# Reading an Interface One Mutation at a Time: A Minibinder on a Sugar Transferase Domain

The target is a nucleotide-diphospho-sugar transferase domain-containing protein from the Sar group of organisms. The binder is a minibinder of 83 residues. Nobody has measured binding here: every structure and every outcome below comes from a prediction model.

Target sequence: MQLFERETSFAAAPDVFPPDRFNAGVLVVRPDAALFAQMLARVQELPSYDGGDTGFLNAFFPRWFEADAASRLPFGYNAQRTMHWLVNAKNPGYWAAIQPLKILHLSSNPKPWEDPTRKGDLEMLWWQLYTESRCMALTL

Starting binder sequence: GRIRINLLIFVTERYSERRIRRYARYFKRVLGITSSELISLEIYYETKIINGRLRRFLVFDFDLKSDDDNDIVYNFRLGGRLQ

The two are predicted to dock like this:
Amino acid sequence: MQLFERETSFAAAPDVFPPDRFNAGVLVVRPDAALFAQMLARVQELPSYDGGDTGFLNAFFPRWFEADAASRLPFGYNAQRTMHWLVNAKNPGYWAAIQPLKILHLSSNPKPWEDPTRKGDLEMLWWQLYTESRCMALTL
Amino acid sequence: GRIRINLLIFVTERYSERRIRRYARYFKRVLGITSSELISLEIYYETKIINGRLRRFLVFDFDLKSDDDNDIVYNFRLGGRLQ
């Protein structure tokens, strides 16, 4: 009970859909052997909506959405490009409004380096940063 | 023409009407859907077999007006891409 009421013992950013779920791709957790043991004890009994770790962790921390700002990281701390794909054609201002981005999560496939012919805005951003880092290394 | 957007949300249980209405407002906001372009929103549950397991989905089926000549359909599952 006390442990589950301490949602501040971990933090996560919202998933693409729906708004009251977090994505497990970026987690901030305090080391806690008792918590880990509880997670292991519950892994076979808690339903996971996606059959994976994100669904399990959302079932294990069901009150994340009701937690304070310390536990609910802004979307920009795990900004999934699938959200950009979703909103780009219909509501491109949404992506602009979620700045600043701290971590760009290149979710889904192919990754920019796996298919250089993909010319989406975020794929091109990745190539720009990659190229700049190489140019800086060469000029030093 | 028409734009149809299907959002399929994995669920393990039926959600309260209040939670479903909150999701509908969120999706309208994120997708920039105005009341003037919304023809209908149908919300229902669907079960599919994925990787040999039964998975339940809460479906939001938006039917929108469009000034474009073409009809467009988007299908999106959690972790998927709009088409």
């Amino acid at each position: 009970m006390q442990l589950f009421e301490r949602e501040t013992s971990f933090a996560a950013a919202p998933d693409v859909f729906p708004p009251d779920r977090f994505n497990a791709g970026v987690l901030v957790v305090r080391p806690d052997a008792a918590l880990f043991a509880q997670m292991l004890a519950r892994v076979q009994e808690l339903p996971s909506y996606d059959g994976g770790d994100t669904g399990f962790l959302n079932a294990f921390f069901p009150r994340w959405f009701e937690a304070d700002a310390a536990s609910r990281l802004p979307f920009g701390y795990n900004a999934q490009r699938t959200m950009h794909w979703l909103v780009n054609a219909k509501n491109p201002g949404y992506w602009a409004a979620i700045q600043p981005l701290k971590i760009l999560h290149l979710s889904s496939n192919p990754k920019p380096w796996e298919d250089p012919t993909r010319k989406g805005d975020l794929e091109m951003l990745w190539w720009q940063l990659y190229t700049e880092s190489r140019c800086m290394a060469l000029t030093l | 023409g028409r734009i149809r957007i299907n959002l399929l949300i994995f669920v393990t249980e039926r959600y309260s009407e209040r939670r479903i209405r909150r999701y509908a407002r969120y999706f309208k906001r994120v997708l920039g859907i105005t009341s003037s372009e919304l023809i209908s929103l149908e919300i229902y549950y669907e079960t599919k077999i994925i990787n040999g397991r039964l998975r339940r989905f809460l479906v939001f089926d938006f039917d929108l007006k469009s000034d474009d000549d073409n009809d467009i359909v988007y299908n999106f599952r959690l972790g998927g891409r709009l088409q």

The starting design meets the target with its first helix, two strands and nearby loops. On strands 1 and 4, binder residues L7, F76 and L78 pack on target F17, while binder I9 packs on target P18. Along helix 1, binder R19 and R22 form salt bridges with target D20, Y23 and Y26 lie against the target's loop around P18 and P19, and V30 and L31 reach the target's helical residues M83, L86 and Y94. Binder E37 pairs with target K90.

Each mutant below is built on the best design so far, called the baseline, and compared with it.

## 1. E37Q/F76Y

The first mutant changes two contact residues. Binder E37, in a loop, forms a salt bridge with target K90. Binder F76, on strand 4, packs on target F17.

The binder bearing E37Q/F76Y is predicted to stick to the target as well as the baseline, which stays in place. Q37 only grazes target K90, and Y76 packs on target L86 instead of F17. Glutamine is polar but uncharged, so the salt bridge is lost; tyrosine keeps the aromatic ring, which may be why position 76 still finds a greasy partner.

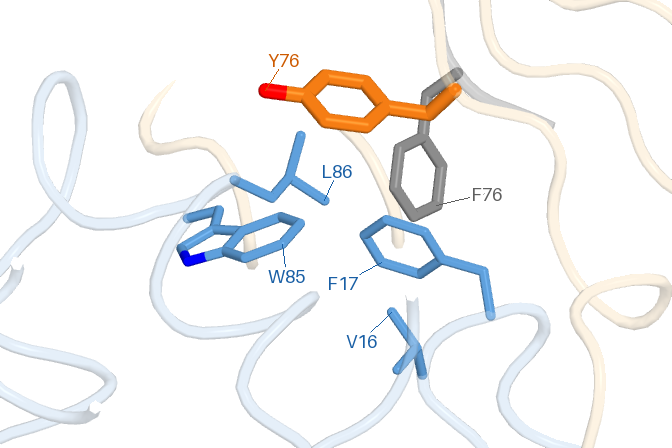
Close-up of F76Y, with the old side chain gray, the new one orange and target residues V16, F17, W85 and L86 blue. The close-ups each come from a single predicted structure, whose polar contacts are dashed; the description keeps to bonds found in a majority of the models.

## 2. F10L/L82A

Binder F10, on strand 1, packs on target Y49, and its backbone hydrogen-bonds to target R21. Binder L82, in the C-terminal loop, has no steady contact with the target. F10L trades an aromatic side chain for a smaller aliphatic one, and L82A trims the other to a methyl group.

The F10L/L82A variant will presumably show binding on par with the baseline, which is kept. L10 retains the backbone hydrogen bond to target R21 and packs on target D50 rather than Y49. A82 still touches nothing steadily. The backbone bond does not depend on the side chain's ring, which plausibly helps the swap pass.

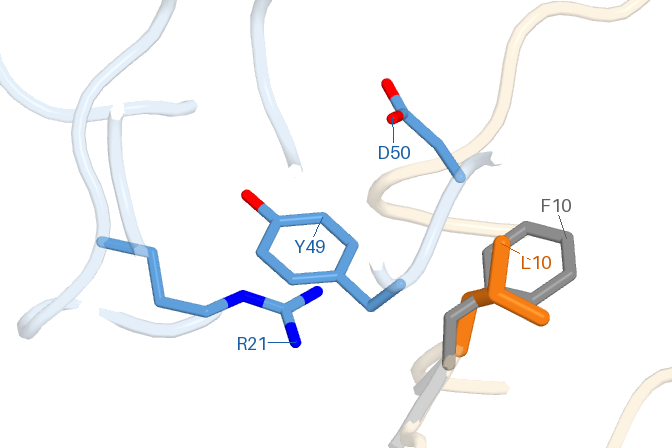
Close-up of F10L with target residues R21, Y49 and D50.

## 3. Y26K/I33Q

Binder Y26 sits on helix 1 and packs on target F17 and P19. Binder I33, in the loop after the helix, lies at the edge of target K90. Both mutations replace largely hydrophobic side chains with polar ones, and K26 also brings a positive charge.

Incorporating Y26K/I33Q is predicted to reduce affinity greatly, so the baseline is unchanged. The model finds no placement it trusts for this mutant, and the new contacts cannot be read. A likely reason is that a charged lysine is a poor replacement for an aromatic ring against F17 and P19, though I33Q may share the blame.

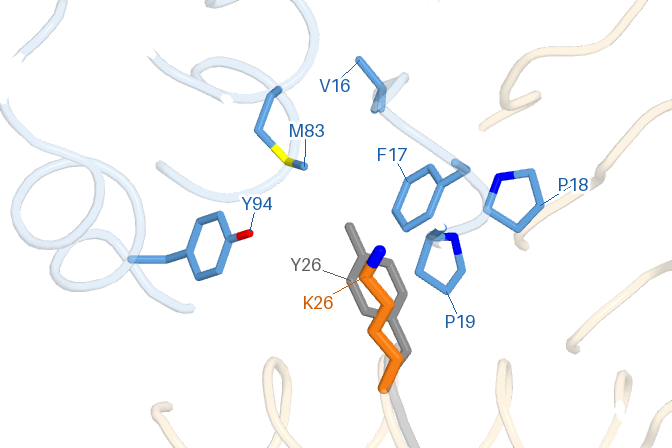
Close-up of Y26K, the variant laid onto the earlier design's pose, with target residues V16, F17, P18, P19, M83 and Y94.

## 4. R29W/L31K

Two helix 1 residues change together. The backbone of binder R29 hydrogen-bonds to target N91. Binder L31 packs on target L86, and its backbone hydrogen-bonds to target K90.

Predicted binding of the target by this binder after R29W/L31K deteriorated, and the baseline stands. Again the predicted pose is too uncertain to assign contacts. L31K puts a positive charge where a leucine met target L86, close to the positively charged K90, a plausible source of the loss; the share due to R29W is unknown.

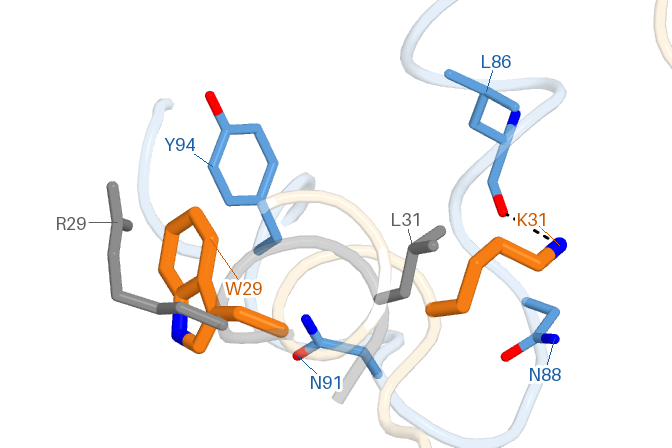
Close-up of L31K and R29W with target residues L86, N88, N91 and Y94.

## 5. E37H/F76I

Both positions from the first mutant return with different side chains. In the baseline, binder E37 still pairs with target K90 and binder F76 still packs on target F17. Histidine removes the negative charge; isoleucine keeps the grease but loses the ring.

Binder with E37H/F76I — a weaker predicted hit than the baseline, which is retained. No reliable pose emerges. Since E37Q also gave up the charge without a predicted penalty, losing the salt bridge alone is not a sufficient explanation. The missing ring at 76 may matter, but the pair cannot be separated.

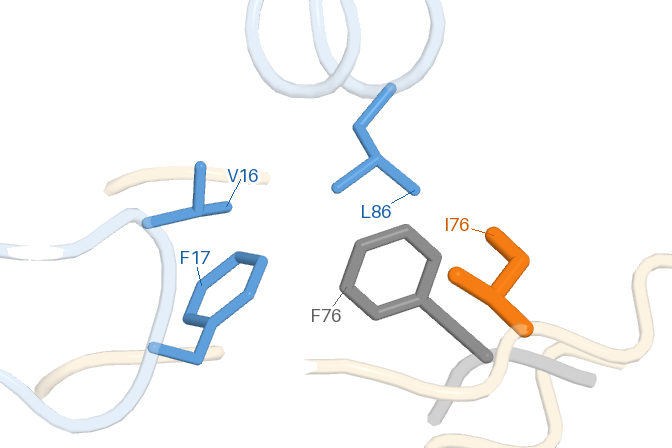
Close-up of F76I with target residues V16, F17 and L86.

## 6. F10W/L82R

Binder F10 is replaced by a larger aromatic residue, at the site where it packs on target Y49 and makes a backbone hydrogen bond to target R21. L82, still without a steady partner, becomes a long, positively charged arginine.

Against the target, the F10W/L82R variant is predicted to perform on par with the baseline, which remains. W10 keeps both earlier contacts and adds packing on target D50, while R82 only brushes target W85 and S108. The extra reach of tryptophan brings no visible predicted gain; the contacts do not say why.

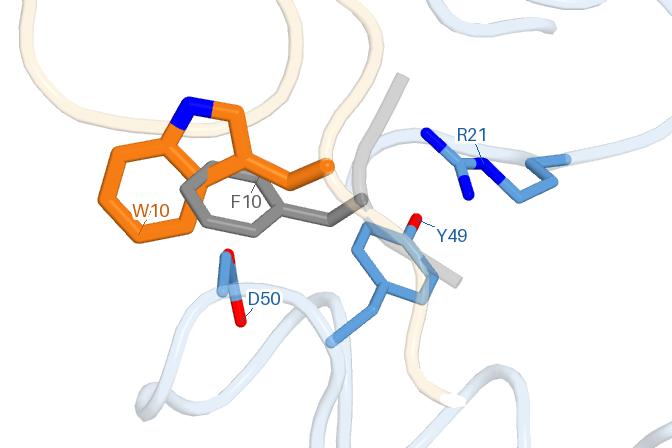
Close-up of F10W with target residues R21, Y49 and D50.

## 7. R77Y/G80P

Binder R77, on strand 4, has no steady contact with the target. Binder G80, in the loop that follows, lies only at the fringe of target T82. The mutations introduce an aromatic ring at 77 and a rigid proline at 80.

The binder bearing R77Y/G80P is predicted to stick to the target far better than the baseline, and it becomes the new baseline. The whole pose shifts. P80 packs on target D50, binder I9 moves from target P18 to F17, binder Y15 packs on F17, and the side chain of binder T12 hydrogen-bonds to the backbone of target Y49. The backbone bond from binder F10 to target R21 disappears. Y77 still has no steady target contact. Proline's stiffness may favor the new arrangement, but the two mutations were not tested apart.

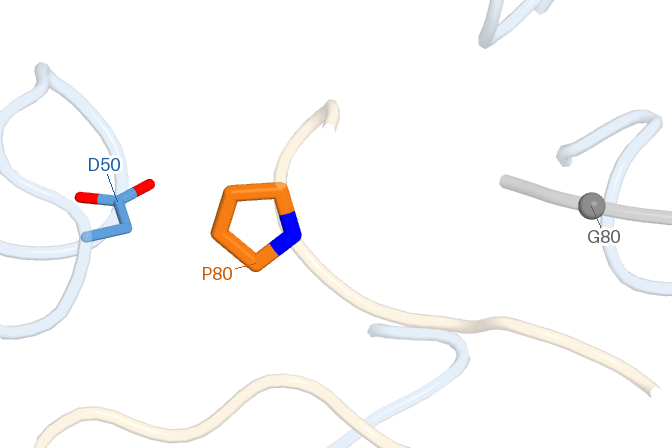
Close-up of G80P, the old binder laid onto the new pose, with target residue D50.

## 8. Y15F/V30I

In the new baseline, binder Y15 packs on target F17. Binder V30, on helix 1, packs on target V87 and Y94, with a backbone hydrogen bond to target N91. Y15F removes a hydroxyl group; V30I adds one carbon.

The Y15F/V30I variant is predicted to show stronger binding than the baseline, and it takes over that role. F15 still packs on target F17. I30 keeps its earlier contacts and also packs on target M83, while the backbone of binder L31 regains its hydrogen bond to target K90. The slightly larger isoleucine probably fills the greasy site better, though Y15F may contribute too.

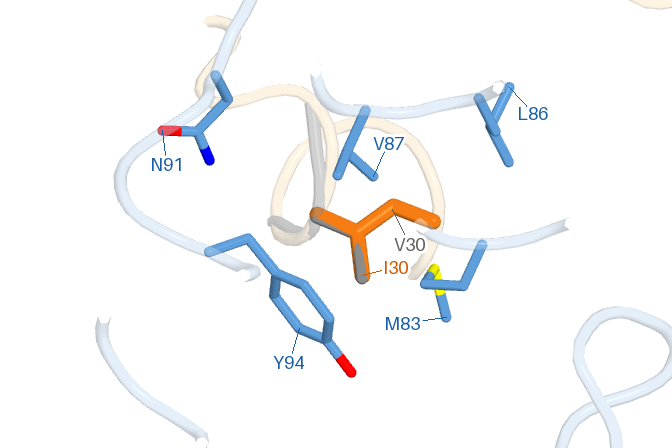
Close-up of V30I with target residues M83, L86, V87, N91 and Y94.

## 9. L7P/Y26I

Binder L7, on strand 1, now lies only at the edge of target L86. Binder Y26 packs on target P19, and its side chain hydrogen-bonds to the backbone of target V16. The mutations place proline in a strand and remove tyrosine's ring and hydroxyl.

Incorporating L7P/Y26I is predicted to reduce affinity greatly, and the baseline stays. I26 still packs on target P19 but cannot replace the side-chain hydrogen bond. That loss is a reasonable partial explanation; proline may also disturb the strand.

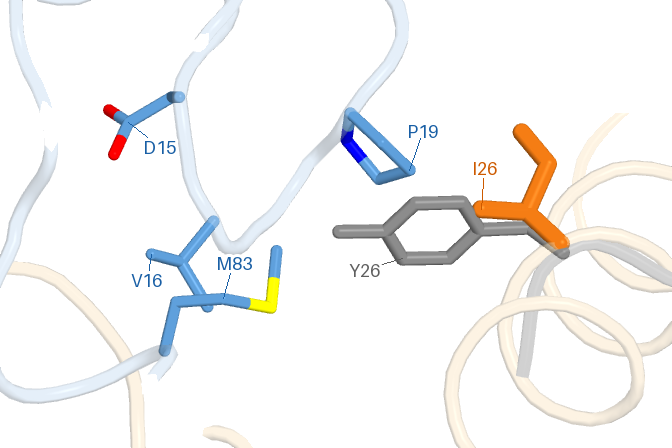
Close-up of Y26I with target residues D15, V16, P19 and M83.

## 10. F15M/R29L

Binder F15 packs on target F17 from its loop. Binder R29, on helix 1, lightly touches target N91. Methionine is flexible and lacks a ring; leucine removes arginine's charge.

Predicted binding of the target by this binder after F15M/R29L deteriorated, so the baseline holds. M15 has no steady target contact, and the binder's E13 salt bridge to target R21 is lost along with the T12 bond to the backbone of Y49. Losing the aromatic side chain opposite F17 likely hurts, with R29L an unresolved partner.

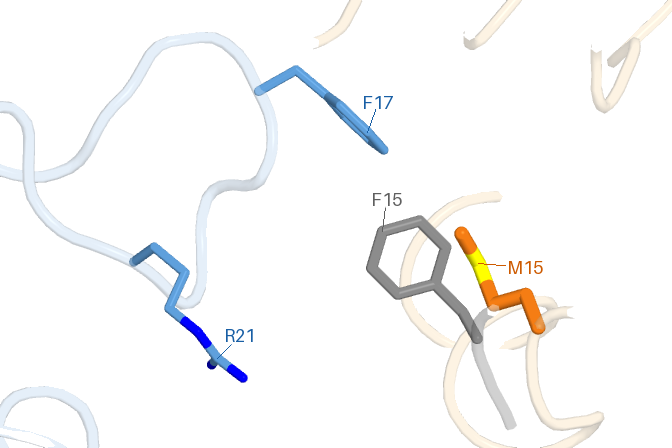
Close-up of F15M with target residues F17 and R21.

## 11. L8F/R81G

Binder L8, on strand 1, has no steady target contact. Binder R81, in the C-terminal loop, just reaches target D50. The mutations enlarge the first side chain and delete the second.

Binder with L8F/R81G — a comparable predicted hit to the baseline, which is unchanged. Neither F8 nor G81 has a steady target contact. Little was at stake at either position, which fits the flat result.

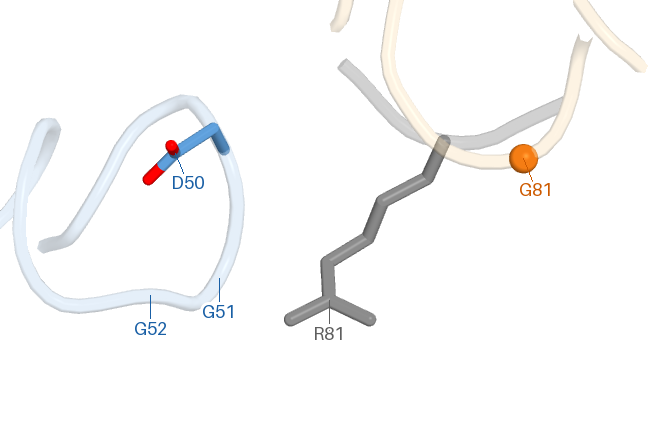
Close-up of R81G with target residues D50, G51 and G52.

## 12. E13D/F27Q

Binder E13, in a loop, forms a salt bridge with target R21. Binder F27, on helix 1, packs on target F17. Aspartate keeps the charge on a shorter side chain; glutamine replaces the ring with a polar group.

Against the target, the E13D/F27Q variant is predicted to perform far worse than the baseline, which is kept. The pose shifts, D13 loses its partner, and Q27 merely skims target F17. Binder F15 also leaves F17. A polar side chain suits this aromatic contact poorly, and the shorter acid may no longer reach R21; either could drive the loss.

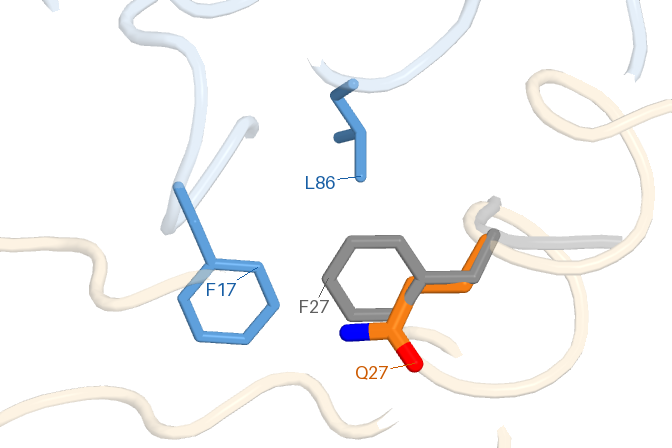
Close-up of F27Q with target residues F17 and L86.

## 13. I30M/P80Y

Binder I30 packs on target M83, V87 and Y94, with a backbone hydrogen bond to N91. Binder P80 packs on target D50. Both receive larger side chains.

The binder bearing I30M/P80Y is predicted to stick to the target worse than the baseline, which remains. Yet M30 keeps its contacts and adds target L86, while Y80 adds P18 and Y49. Binder R22 loses its packing on target F65. The added contacts do not explain the decline; a less rigid residue at 80 is one possibility.

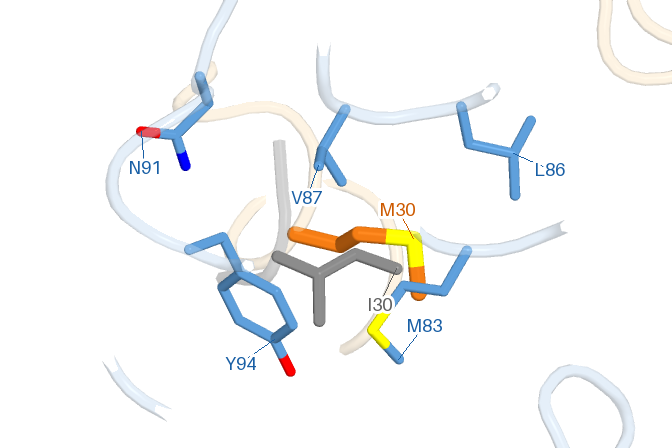
Close-up of I30M with target residues M83, L86, V87, N91 and Y94.

## 14. D68S/L82F

Binder D68 and L82 both sit in loops without steady target contacts. Serine removes a charge, and phenylalanine adds a ring.

The D68S/L82F variant will presumably show binding on par with the baseline, which stays. S68 and F82 remain without steady contacts, consistent with positions outside the working interface.

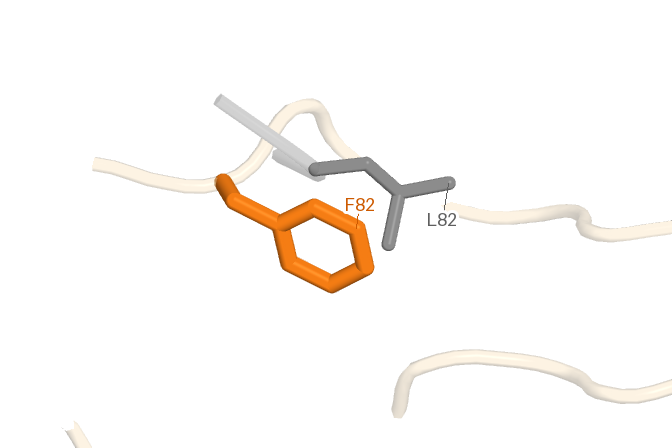
Close-up of L82F, with no target residue close enough to be drawn.

## 15. L7E/R29K

Binder L7 sits at the margin of target L86, and binder R29 lightly touches target N91. L7E introduces a negative charge; R29K preserves a positive one.

Incorporating L7E/R29K is predicted to reduce affinity greatly, leaving the baseline in place. E7 packs on target F17, while binder I9 and F15 both lose that residue. A charged side chain is a poor match for an aromatic one, a likely contributor.

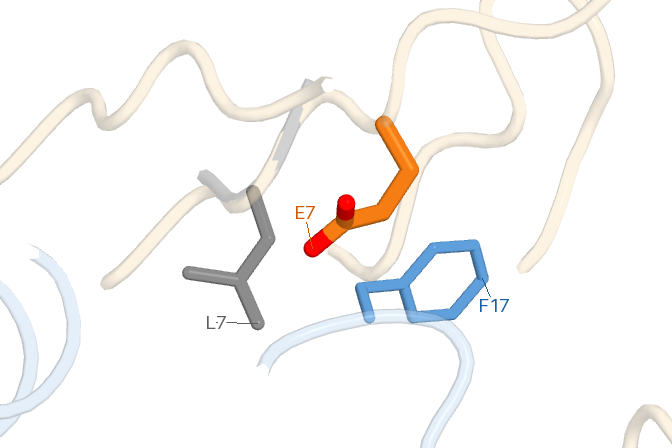
Close-up of L7E, the old binder laid onto the new pose, with target residue F17.

## 16. L7M/E37K

Binder L7 becomes another hydrophobic residue, while binder E37, paired with target K90, has its charge reversed.

Predicted binding of the target by this binder after L7M/E37K deteriorated sharply, and the baseline is retained. M7 packs on target L86, but K37 has no steady contact, and the E13 salt bridge to target R21 is lost. Repulsion between K37 and K90 may well contribute, though L7M is not cleared.

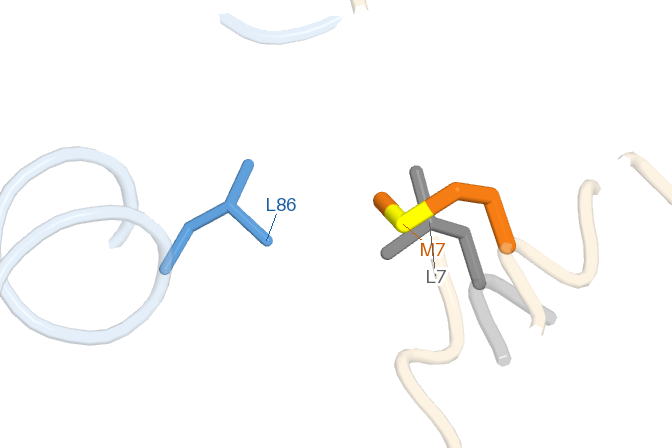
Close-up of L7M with target residue L86.

## 17. L31Q/F76V

Binder L31 packs on target L86 and makes a backbone hydrogen bond to K90. Binder F76 now also packs on L86. Glutamine adds polarity; valine is smaller and has no ring.

Binder with L31Q/F76V — a far weaker predicted hit than the baseline, which stands. Q31 still packs on target L86, but V76 only skirts L86 and W85. Reduced hydrophobic cover over L86 is a plausible reason, shared between the mutations.

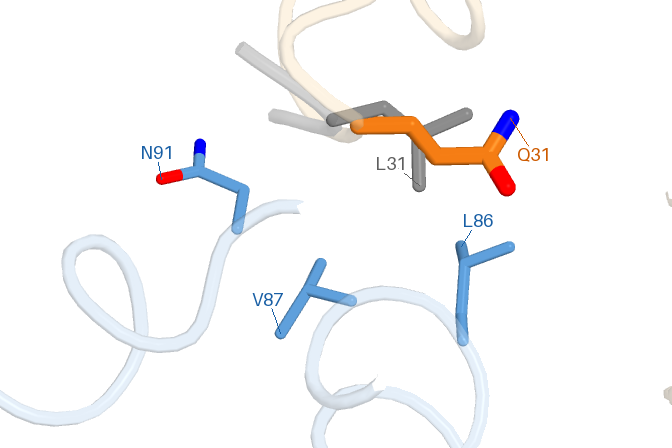
Close-up of L31Q with target residues L86, V87 and N91.

## The final design and its lessons

The overall best is the mutant from section 8, carrying R77Y/G80P/Y15F/V30I and predicted to bind far better than the starting design.

Final binder sequence: GRIRINLLIFVTERFSERRIRRYARYFKRILGITSSELISLEIYYETKIINGRLRRFLVFDFDLKSDDDNDIVYNFYLGPRLQ

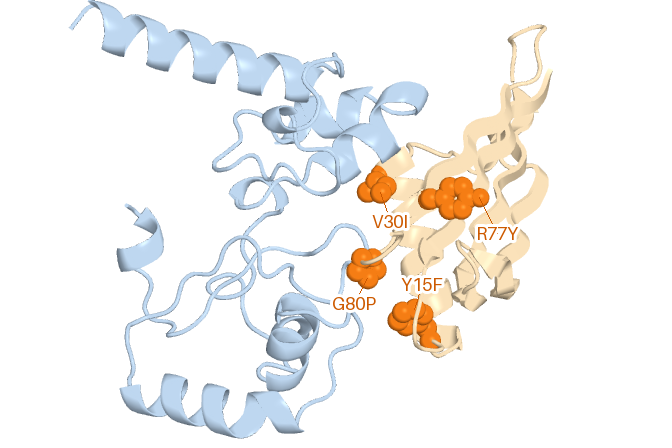
The whole final complex, with the target pale blue, the binder pale orange and the side chains that differ from the start shown as orange spheres.

The predictions favor a binder that covers two greasy areas of this target and respects the charges around them. Around target F17 and P19, they favor aromatic residues at binder positions 15, 26 and 27; every departure from an aromatic there accompanies a predicted loss, always alongside a second mutation. Over target M83, L86, V87 and Y94, isoleucine at 30 and leucine at 31 look suitable. Position 76 tolerates phenylalanine or tyrosine, while isoleucine and valine appear only in weaker mutants.

Near target K90, glutamate or glutamine at 37 seems acceptable, histidine is in doubt, and a positive charge is best avoided. Binder E13 facing target R21 is worth keeping, as are R19 and R22 facing D20, although those two arginines were never varied. Proline at 80 arrives with the largest predicted gain, not separable from R77Y. Position 7 deserves caution, since proline, glutamate and methionine all accompany large predicted losses. Position 10 accepts leucine or tryptophan in the starting pose, and position 82 is permissive, so neither is an obvious place to seek improvement.